Biochemist: The target is phosphoglycolate phosphatase from Oscillospiraceae.

Target sequence: MIKLMIFDLDGTLIDSIHDLAAATNWVLKRHGYPTHPTDAYHYFVGDGVLMLIARALPEEARTPEIIAQLKTEQVAYYHEHMQDNTKPFHGISEVLLELQNRGYSLAVVTNKPNEQAQQLVKDFFPKINFIQVFGNRDGIPHKPDPTCVNMVIEQSGFTKDETLYIGDSDVDMLVANNAKVKGIGVLWGYRTKEELQKAGAYAIVDKVEDLLRIAQNNH

Starting minibinder: MSKARRLFAKLRRGEISPLRFMELMLSLLERRNRGNSDERAQEFIRFMRRFIKHVRQSSDEEREEHEDVIREIAEDLYSAVLRRSQ

Here is the predicted structure of the unmutated complex.
């Protein structure tokens, strides 16, 4: 019987690709590097901000110095612009509230920097009492390492069998498998069904409302 | 998989350098990707080869200056090895 649902943030709860692309293109242009169409960022996002910067840079510019410089500037710009176009996916706020009202415990685990994750969850989901929100923090390995997922489960007092992990990318299915919990792939986010299947998704859903059914059907 | 996790623990304890850790992890990643034609996986491997080469050729002062970036990229390489261990 499911008791705990752990969510990714970008591409799962919030539609953030336009603001991530804008902030990264801004810093690329500032330094004379080529920019990318917004759709390319679907493939750059998910593995943390350093990898986002590295993937967006031309190959010859992917050095520690340039990555460090651009990461610092992108994070500062993104902090001031991360809500310009970002919003919850259609229906997600209502589904989260209904899950909460049905007695499910809800949490967030994301590779997004922790300060950004905390602020966005607070601002977009003020009625949801997440038992934990973990973004990326120094000294704690990020997904697909299962550390943060295991910490949420231990803090909750629930079991791995009582837990679902929900996300939109291969890293989410991999962290679920590494944590030995059922991974649910969602198709409204940034990566493809094929990527989710290859990464070992336990189940895949294509409508936000299906989260209510998948939580109940795994009781 | 236990080899990757043991090496990562050594990195966190300071028992191996980030450069040495990345060299060992790239070797694991390359072995696990033999025959894999996935262009994104091969692009990441090429990126890591060049990044590690740059770090190897850097002075001790340059490595210290950017140690945080180097450690975070080493963690991303570890994550990629975890992806390919399945």
């Amino acid at each position: 019987m499911i008791k705990l649902m752990i969510f990714d943030l970008d591409g799962t709860l919030i539609d953030s690709i336009h603001d991530l692309a804008a902030a990264t293109n801004w810093v690329l242009k500032r330094h004379g590097y080529p920019t990318h169409p917004t759709d390319a960022y679907h493939y750059f996002v998910g593995d943390g901000v350093l990898m986002l910067i590295a993937r967006a840079l031309p190959e010859e510019a992917r050095t520690p110095e340039i990555i460090a410089q651009l990461k610092t500037e992108q994070v500062a710009y993104y902090h001031e612009h991360m809500q310009d176009n970002t919003k919850p996916f259609h229906g997600i706020s209502e589904v989260l509230l209904e899950l909460q009202n049905r007695g499910y415990s809800l949490a967030v685990v994301t590779n997004k920097p922790n300060e950004q994750a905390q602020q966005l969850v607070k601002d977009f989901f003020p009625k949801i009492n997440f038992i934990q929100v973990f973004g990326n923090r120094d000294g704690i390995p990020h997904k697909p390492d299962p550390t943060c997922v295991n910490m949420v489960i231990e803090q909750s007092g629930f079991t791995k069998d009582e837990t679902l992990y929900i996300g939109d990318s291969d890293v989410d299915m991999l962290v679920a498998n590494n944590a030995k919990v059922k991974g649910i792939g969602v198709l409204w986010g940034y990566r493809t069904k094929e990527e989710l299947q290859k990464a070992g998704a336990y189940a895949i859903v294509d409508k936000v409302e299906d989260l209510l059914r998948i939580a109940q059907n795994n009781h | 998989m236990s080899k990757a996790r043991r090496l990562f623990a050594k990195l966190r304890r300071g028992e191996i350098s980030p450069l040495r850790f990345m060299e060992l992890m790239l070797s694991l990643l390359e072995r696990r990707n033999r025959g894999n034609s996935d262009e994104r996986a091969q692009e990441f491997i090429r990126f890591m080869r060049r990044f590690i080469k740059h770090v190897r050729q850097s002075s001790d002062e340059e490595r210290e200056e950017h140690e945080d970036v180097i450690r975070e990229i080493a963690e991303d390489l570890y994550s990629a090895v975890l992806r390919r261990s399945q």

Structural biologist: The structures and binding effects, however believable, are computed rather than measured.

Biochemist: What do M1H, E72V and E75H do? In the binder, Met1 has no stable contact, while helix 4's Glu72 rests against target Leu50 and Glu75 grazes the target's Ile140–His142 loop.

Structural biologist: Predicted binding is reduced. Val72 still meets Leu50, but neither histidine engages, and binder Phe8 loses target Pro141. Weaker attachment to that loop may contribute, though no mutation can be singled out.

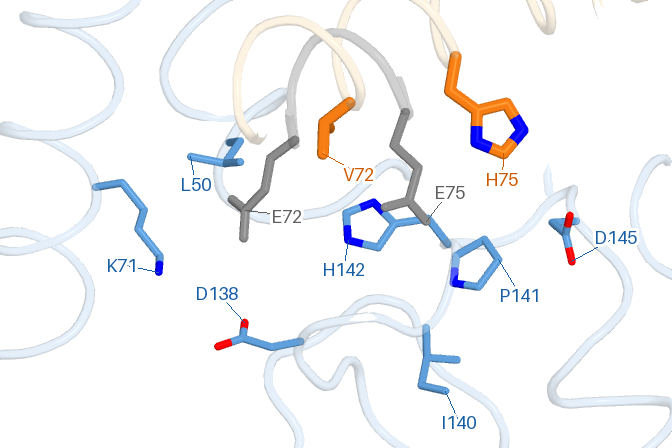
E72V and E75H near target Leu50 and Ile140–His142, with old side chains gray, new ones orange and target residues blue. Here and below, any dashes link polar atoms that lie close in one sampled model; the discussion ignores those that don't recur across predictions.

Biochemist: And R50H with E75K? Arg50, in binder helix 3, lies against target Glu59, and Glu75 skims that same loop.

Structural biologist: The variant scores level with the parent sequence, which stays. Lys75 hydrogen-bonds to target Asn136 and the backbone of Arg137 and Ile140, but His50 only brushes Glu59. Gains and losses may cancel.

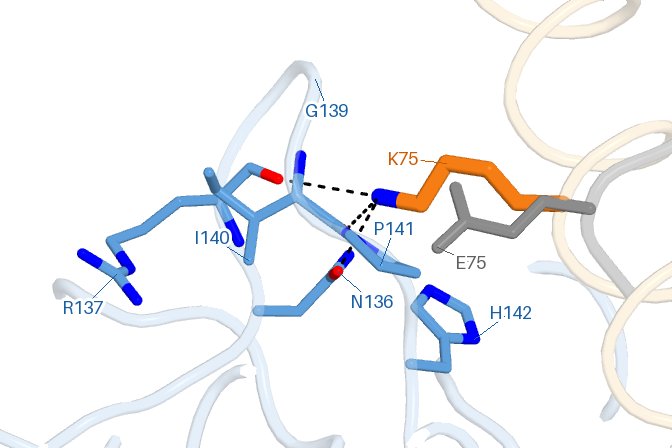
E75K beside target Asn136, Arg137, Ile140 and His142.

Biochemist: What about V69I, S79T and R83Q in helix 4? Val69 touches target Ile67 and Ala68, Ser79 touches Pro144, and Arg83 forms salt bridges with Asp47 and Asp170.

Structural biologist: They come out behind in the prediction. Ile69 adds target Leu50 and Pro64, and Thr79 keeps Pro144. Neutral Gln83 hydrogen-bonds to Asp47 but cannot form salt bridges, a likely cost at this acidic patch.

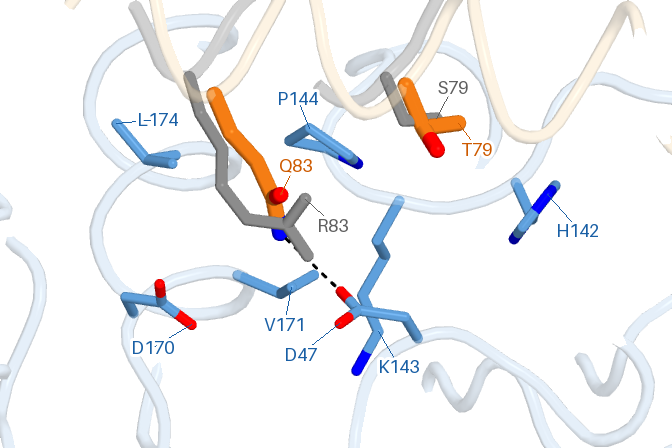
R83Q and S79T near target Asp47, Pro144 and Asp170.

Biochemist: How do H66D and R84E fare? His66 sits against target Pro64 and Glu65, while Arg84 has no lasting partner.

Structural biologist: The pair is computed to be unfavorable. Neither new residue holds the target, and binder Asp76 loses its hydrogen bond to target His142. A short acid probably covers Pro64 poorly and may be repelled by Glu65.

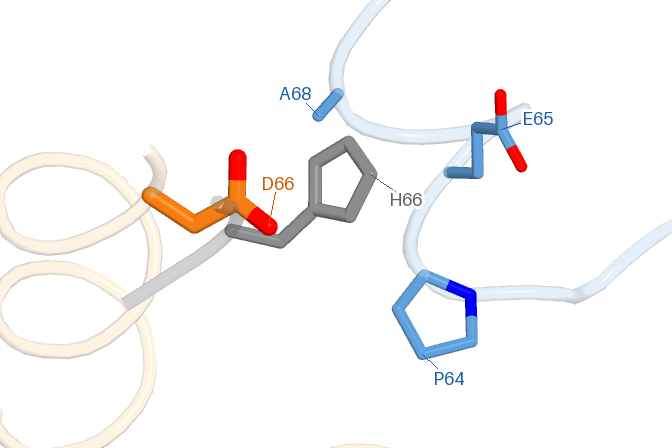
H66D beside target Pro64 and Glu65.

Biochemist: And D76L alone? Asp76, in helix 4, leans on target Met51 and hydrogen-bonds to His142.

Structural biologist: Predicted binding is essentially unchanged, so Asp76 stays. Leucine keeps the Met51 contact without the hydrogen bond, suggesting that this bond is dispensable or that nonpolar packing compensates.

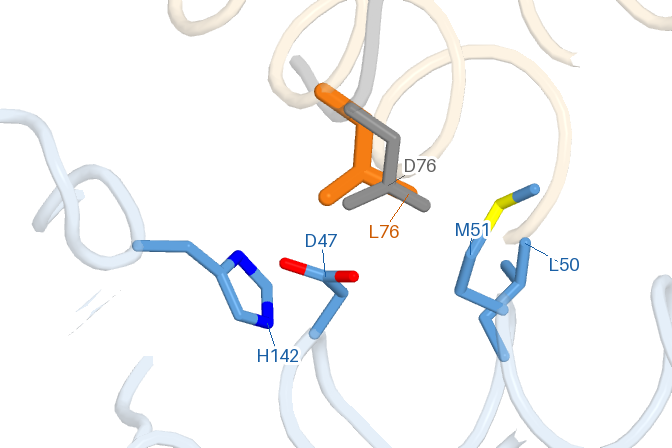
D76L near target Met51 and His142.

Biochemist: What happens with R5A, F8I and E75D? In helix 1, Arg5 grazes target Pro146 and Asn178, and Phe8 meets Pro141. Glu75 has only its light loop contact.

Structural biologist: The prediction hardly moves, and the parent sequence stands. None of the smaller replacements holds the target, so these contacts, including Phe8's, seem to contribute little.

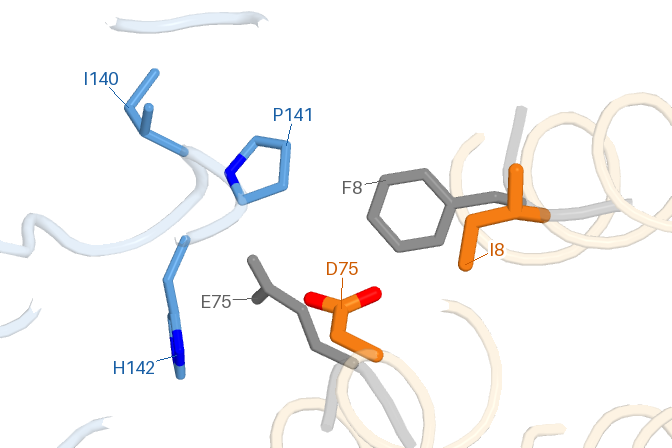
E75D and F8I near target Ile140, Pro141 and His142.

Biochemist: What about S58M? Ser58 sits in the binder loop after helix 3, with no persistent target contact.

Structural biologist: It is predicted to boost binding greatly, and this variant becomes the parent sequence. Met58 reaches target Pro64. Its long, flexible side chain probably helps bury the proline's nonpolar ring, which serine is too short and polar to cover.

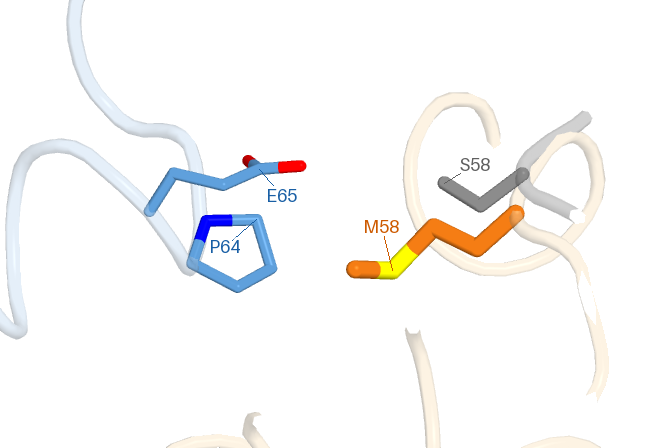
S58M beside target Pro64 and Glu65.

Biochemist: And M48F, H66Y and I73M? Met48 in helix 3 has no stable target partner, His66 now touches target Glu65, and Ile73 in helix 4 brushes Leu50 and Met51.

Structural biologist: This variant scores above the parent sequence, and all three mutations carry forward. Tyr66 covers target Pro64 and Glu65, Met73 meets Leu50 and Ile67, and Phe48 grazes Met51. Fuller nonpolar packing plausibly outweighs the salt bridges lost from binder Glu43 and Arg46, though the credit cannot be divided.

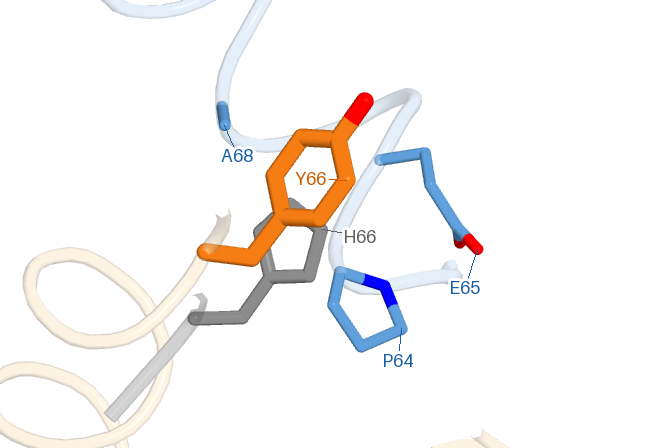
H66Y near target Pro64, Glu65 and Ala68.

Biochemist: What do Y78Q and Q86L do? Tyr78 in helix 4 lies against target Pro141 and Asp145, hydrogen-bonding to the latter. The terminal Gln86 has no regular contact.

Structural biologist: They are predicted to diminish binding sharply. Gln78 holds neither partner, and Leu86 only skims target Lys198. Losing tyrosine's ring and hydroxyl together is the likeliest cause, although this variant does not isolate it.

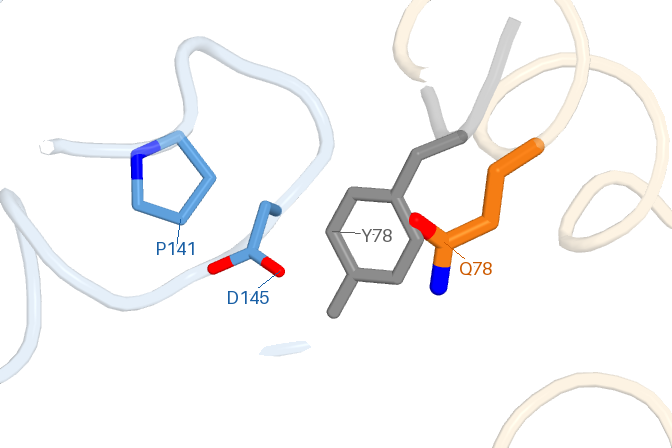
Y78Q beside target Pro141 and Asp145.

Biochemist: How about Y66H, E72D and D76N? Tyr66 covers target Pro64 and Glu65, Glu72 touches Leu50 and pairs with Lys71, and Asp76 contacts Met51 and His142.

Structural biologist: They score about even with the parent sequence and are not kept. His66 retains both partners, so either ring seems acceptable. Asp72 trades the salt bridge for a hydrogen bond to target His142, while Asn76 bonds to Asp47's backbone. These polar exchanges may balance.

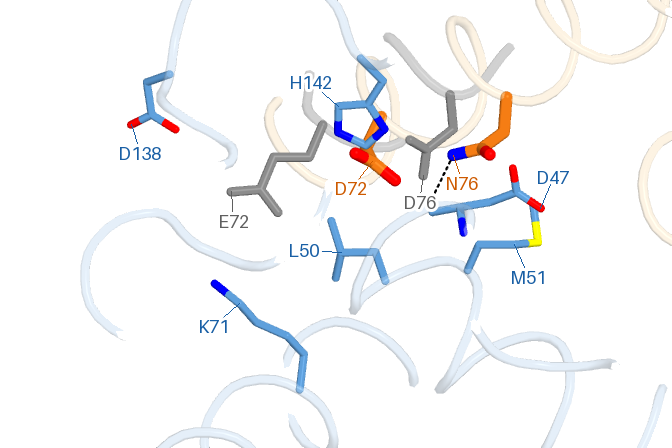
E72D and D76N near target Asp47, Lys71 and His142.

Biochemist: And F47I with R50D, in helix 3? Phe47 contacts target Met51, Ala54 and Arg62, while Arg50 now just grazes Glu59 and Glu60.

Structural biologist: Predicted binding is improved, making this the new parent sequence. Ile47 fits against target Met51, Arg55 and Arg62. Asp50 forms a salt bridge with Arg62, despite the like charge of nearby Glu59. Binder Phe51 and His54 also gain contacts along that loop, so the pair may seat the helix more snugly.

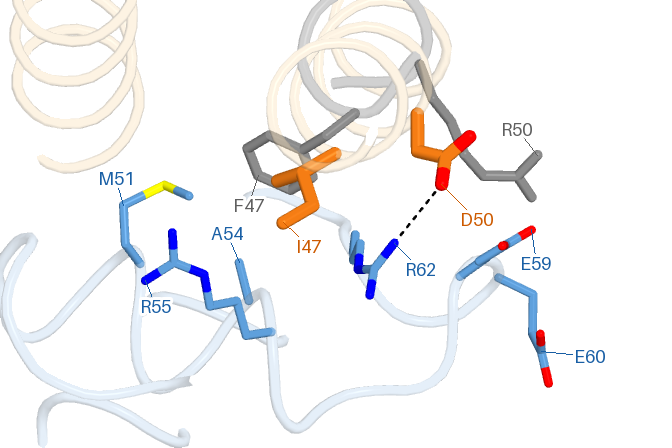
F47I and R50D near target Met51, Arg55, Glu59 and Arg62.

Biochemist: What about V69T with D76H? Val69 now touches target Leu50, Pro64 and Ala68, and Asp76 still meets Met51 and hydrogen-bonds to His142.

Structural biologist: Predicted binding stays about the same, and neither is adopted. Threonine, shaped much like valine, keeps those partners. His76 rests against Met51 and His142, perhaps substituting packing for the hydrogen bond.

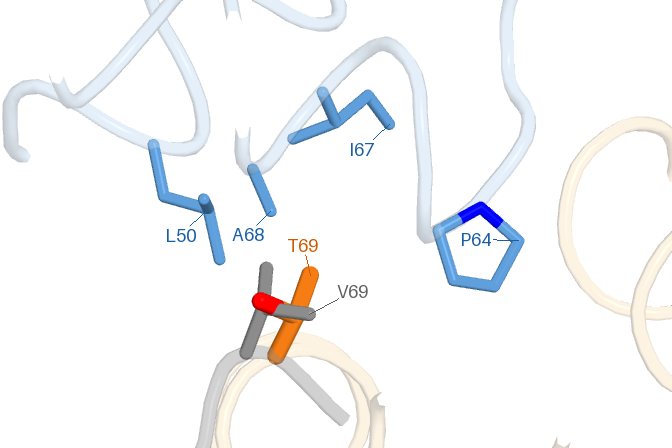
V69T among target Leu50, Pro64, Ile67 and Ala68.

Biochemist: And V69T by itself, replacing the valine against target Leu50, Pro64 and Ala68?

Structural biologist: It is computed to be neutral, so valine remains. Thr69 here touches target Ile67 and Ala68. A small branched side chain seems sufficient even when its contacts shift.

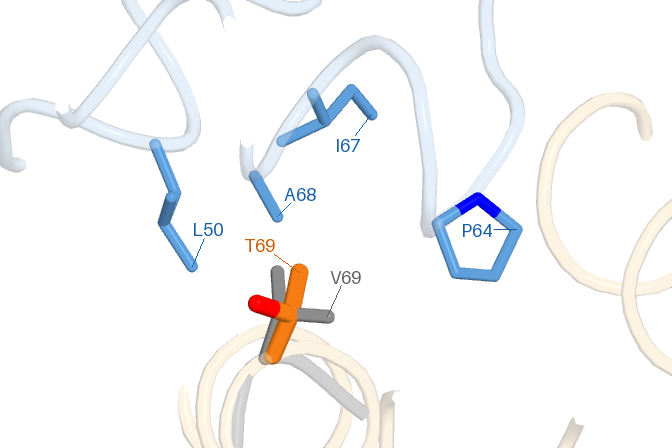
V69T alone, near target Ile67 and Ala68.

Biochemist: What does D76H do alone, replacing the aspartate beside target Met51 and His142?

Structural biologist: It too ties with the parent sequence in the prediction and is set aside. His76 again touches both residues, so the paired result apparently hides no opposing effects. Like leucine and asparagine, histidine preserves the Met51 contact, which may matter more than charge.

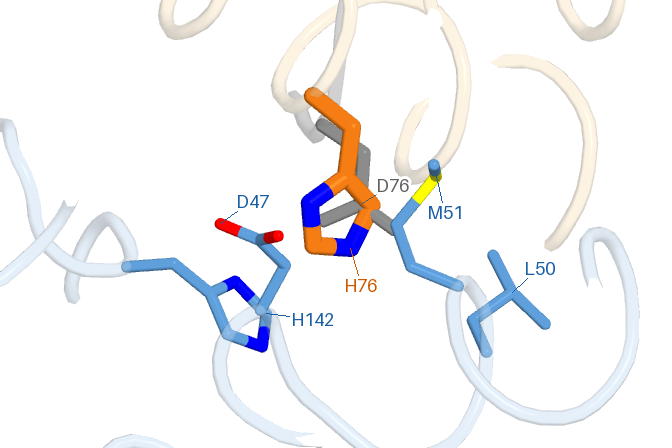
D76H beside target Met51 and His142.

Biochemist: How do V69F and M73F fare? Val69 contacts target Leu50, Pro64 and Ala68, and Met73 also meets Leu50.

Structural biologist: The variant scores below the parent sequence. Phe69 adds target Ile67 and Phe73 keeps Leu50, but binder Tyr66 and Ile70 both lose Pro64. The bulky rings may push their neighbors off the proline.

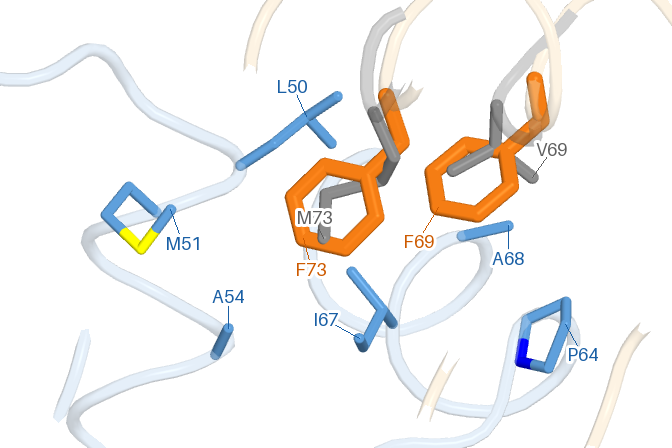
V69F and M73F near target Leu50, Pro64 and Ile67.

Biochemist: Which design is best overall?

Structural biologist: The one carrying F47I, M48F, R50D, S58M, H66Y and I73M. It comes out far ahead of the start in the prediction, with a confidently modelled interface.

Its sequence is: MSKARRLFAKLRRGEISPLRFMELMLSLLERRNRGNSDERAQEFIRIFRDFIKHVRQMSDEEREEYEDVIREMAEDLYSAVLRRSQ

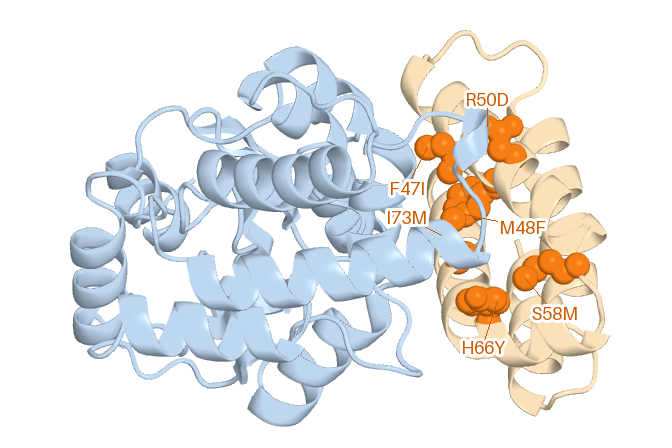
The final complex, with the target pale blue, the binder pale orange and side chains that differ from the start as orange spheres.

Biochemist: What does this target want from a binder?

Structural biologist: The predictions favor nonpolar cover for target Pro64, most clearly from binder Met58, alongside Phe51, Ile70 and a ring at position 66. Around target Leu50 and Met51, they favor hydrophobic side chains such as binder Ile47, Phe48 and Met73, with a compact residue at 69. Binder position 76 tolerates varied chemistry.

Among polar groups, they favor binder Asp50 facing target Arg62, Arg83 facing target Asp47 and Asp170, and keeping Tyr78 near the target's Pro141–Asp145 loop, though each was changed only in combination.

They disfavor aspartate at binder position 66, paired phenylalanines at 69 and 73, and variants that give up Tyr78 or Arg83. Added contacts seem to help only when the existing ones that matter survive.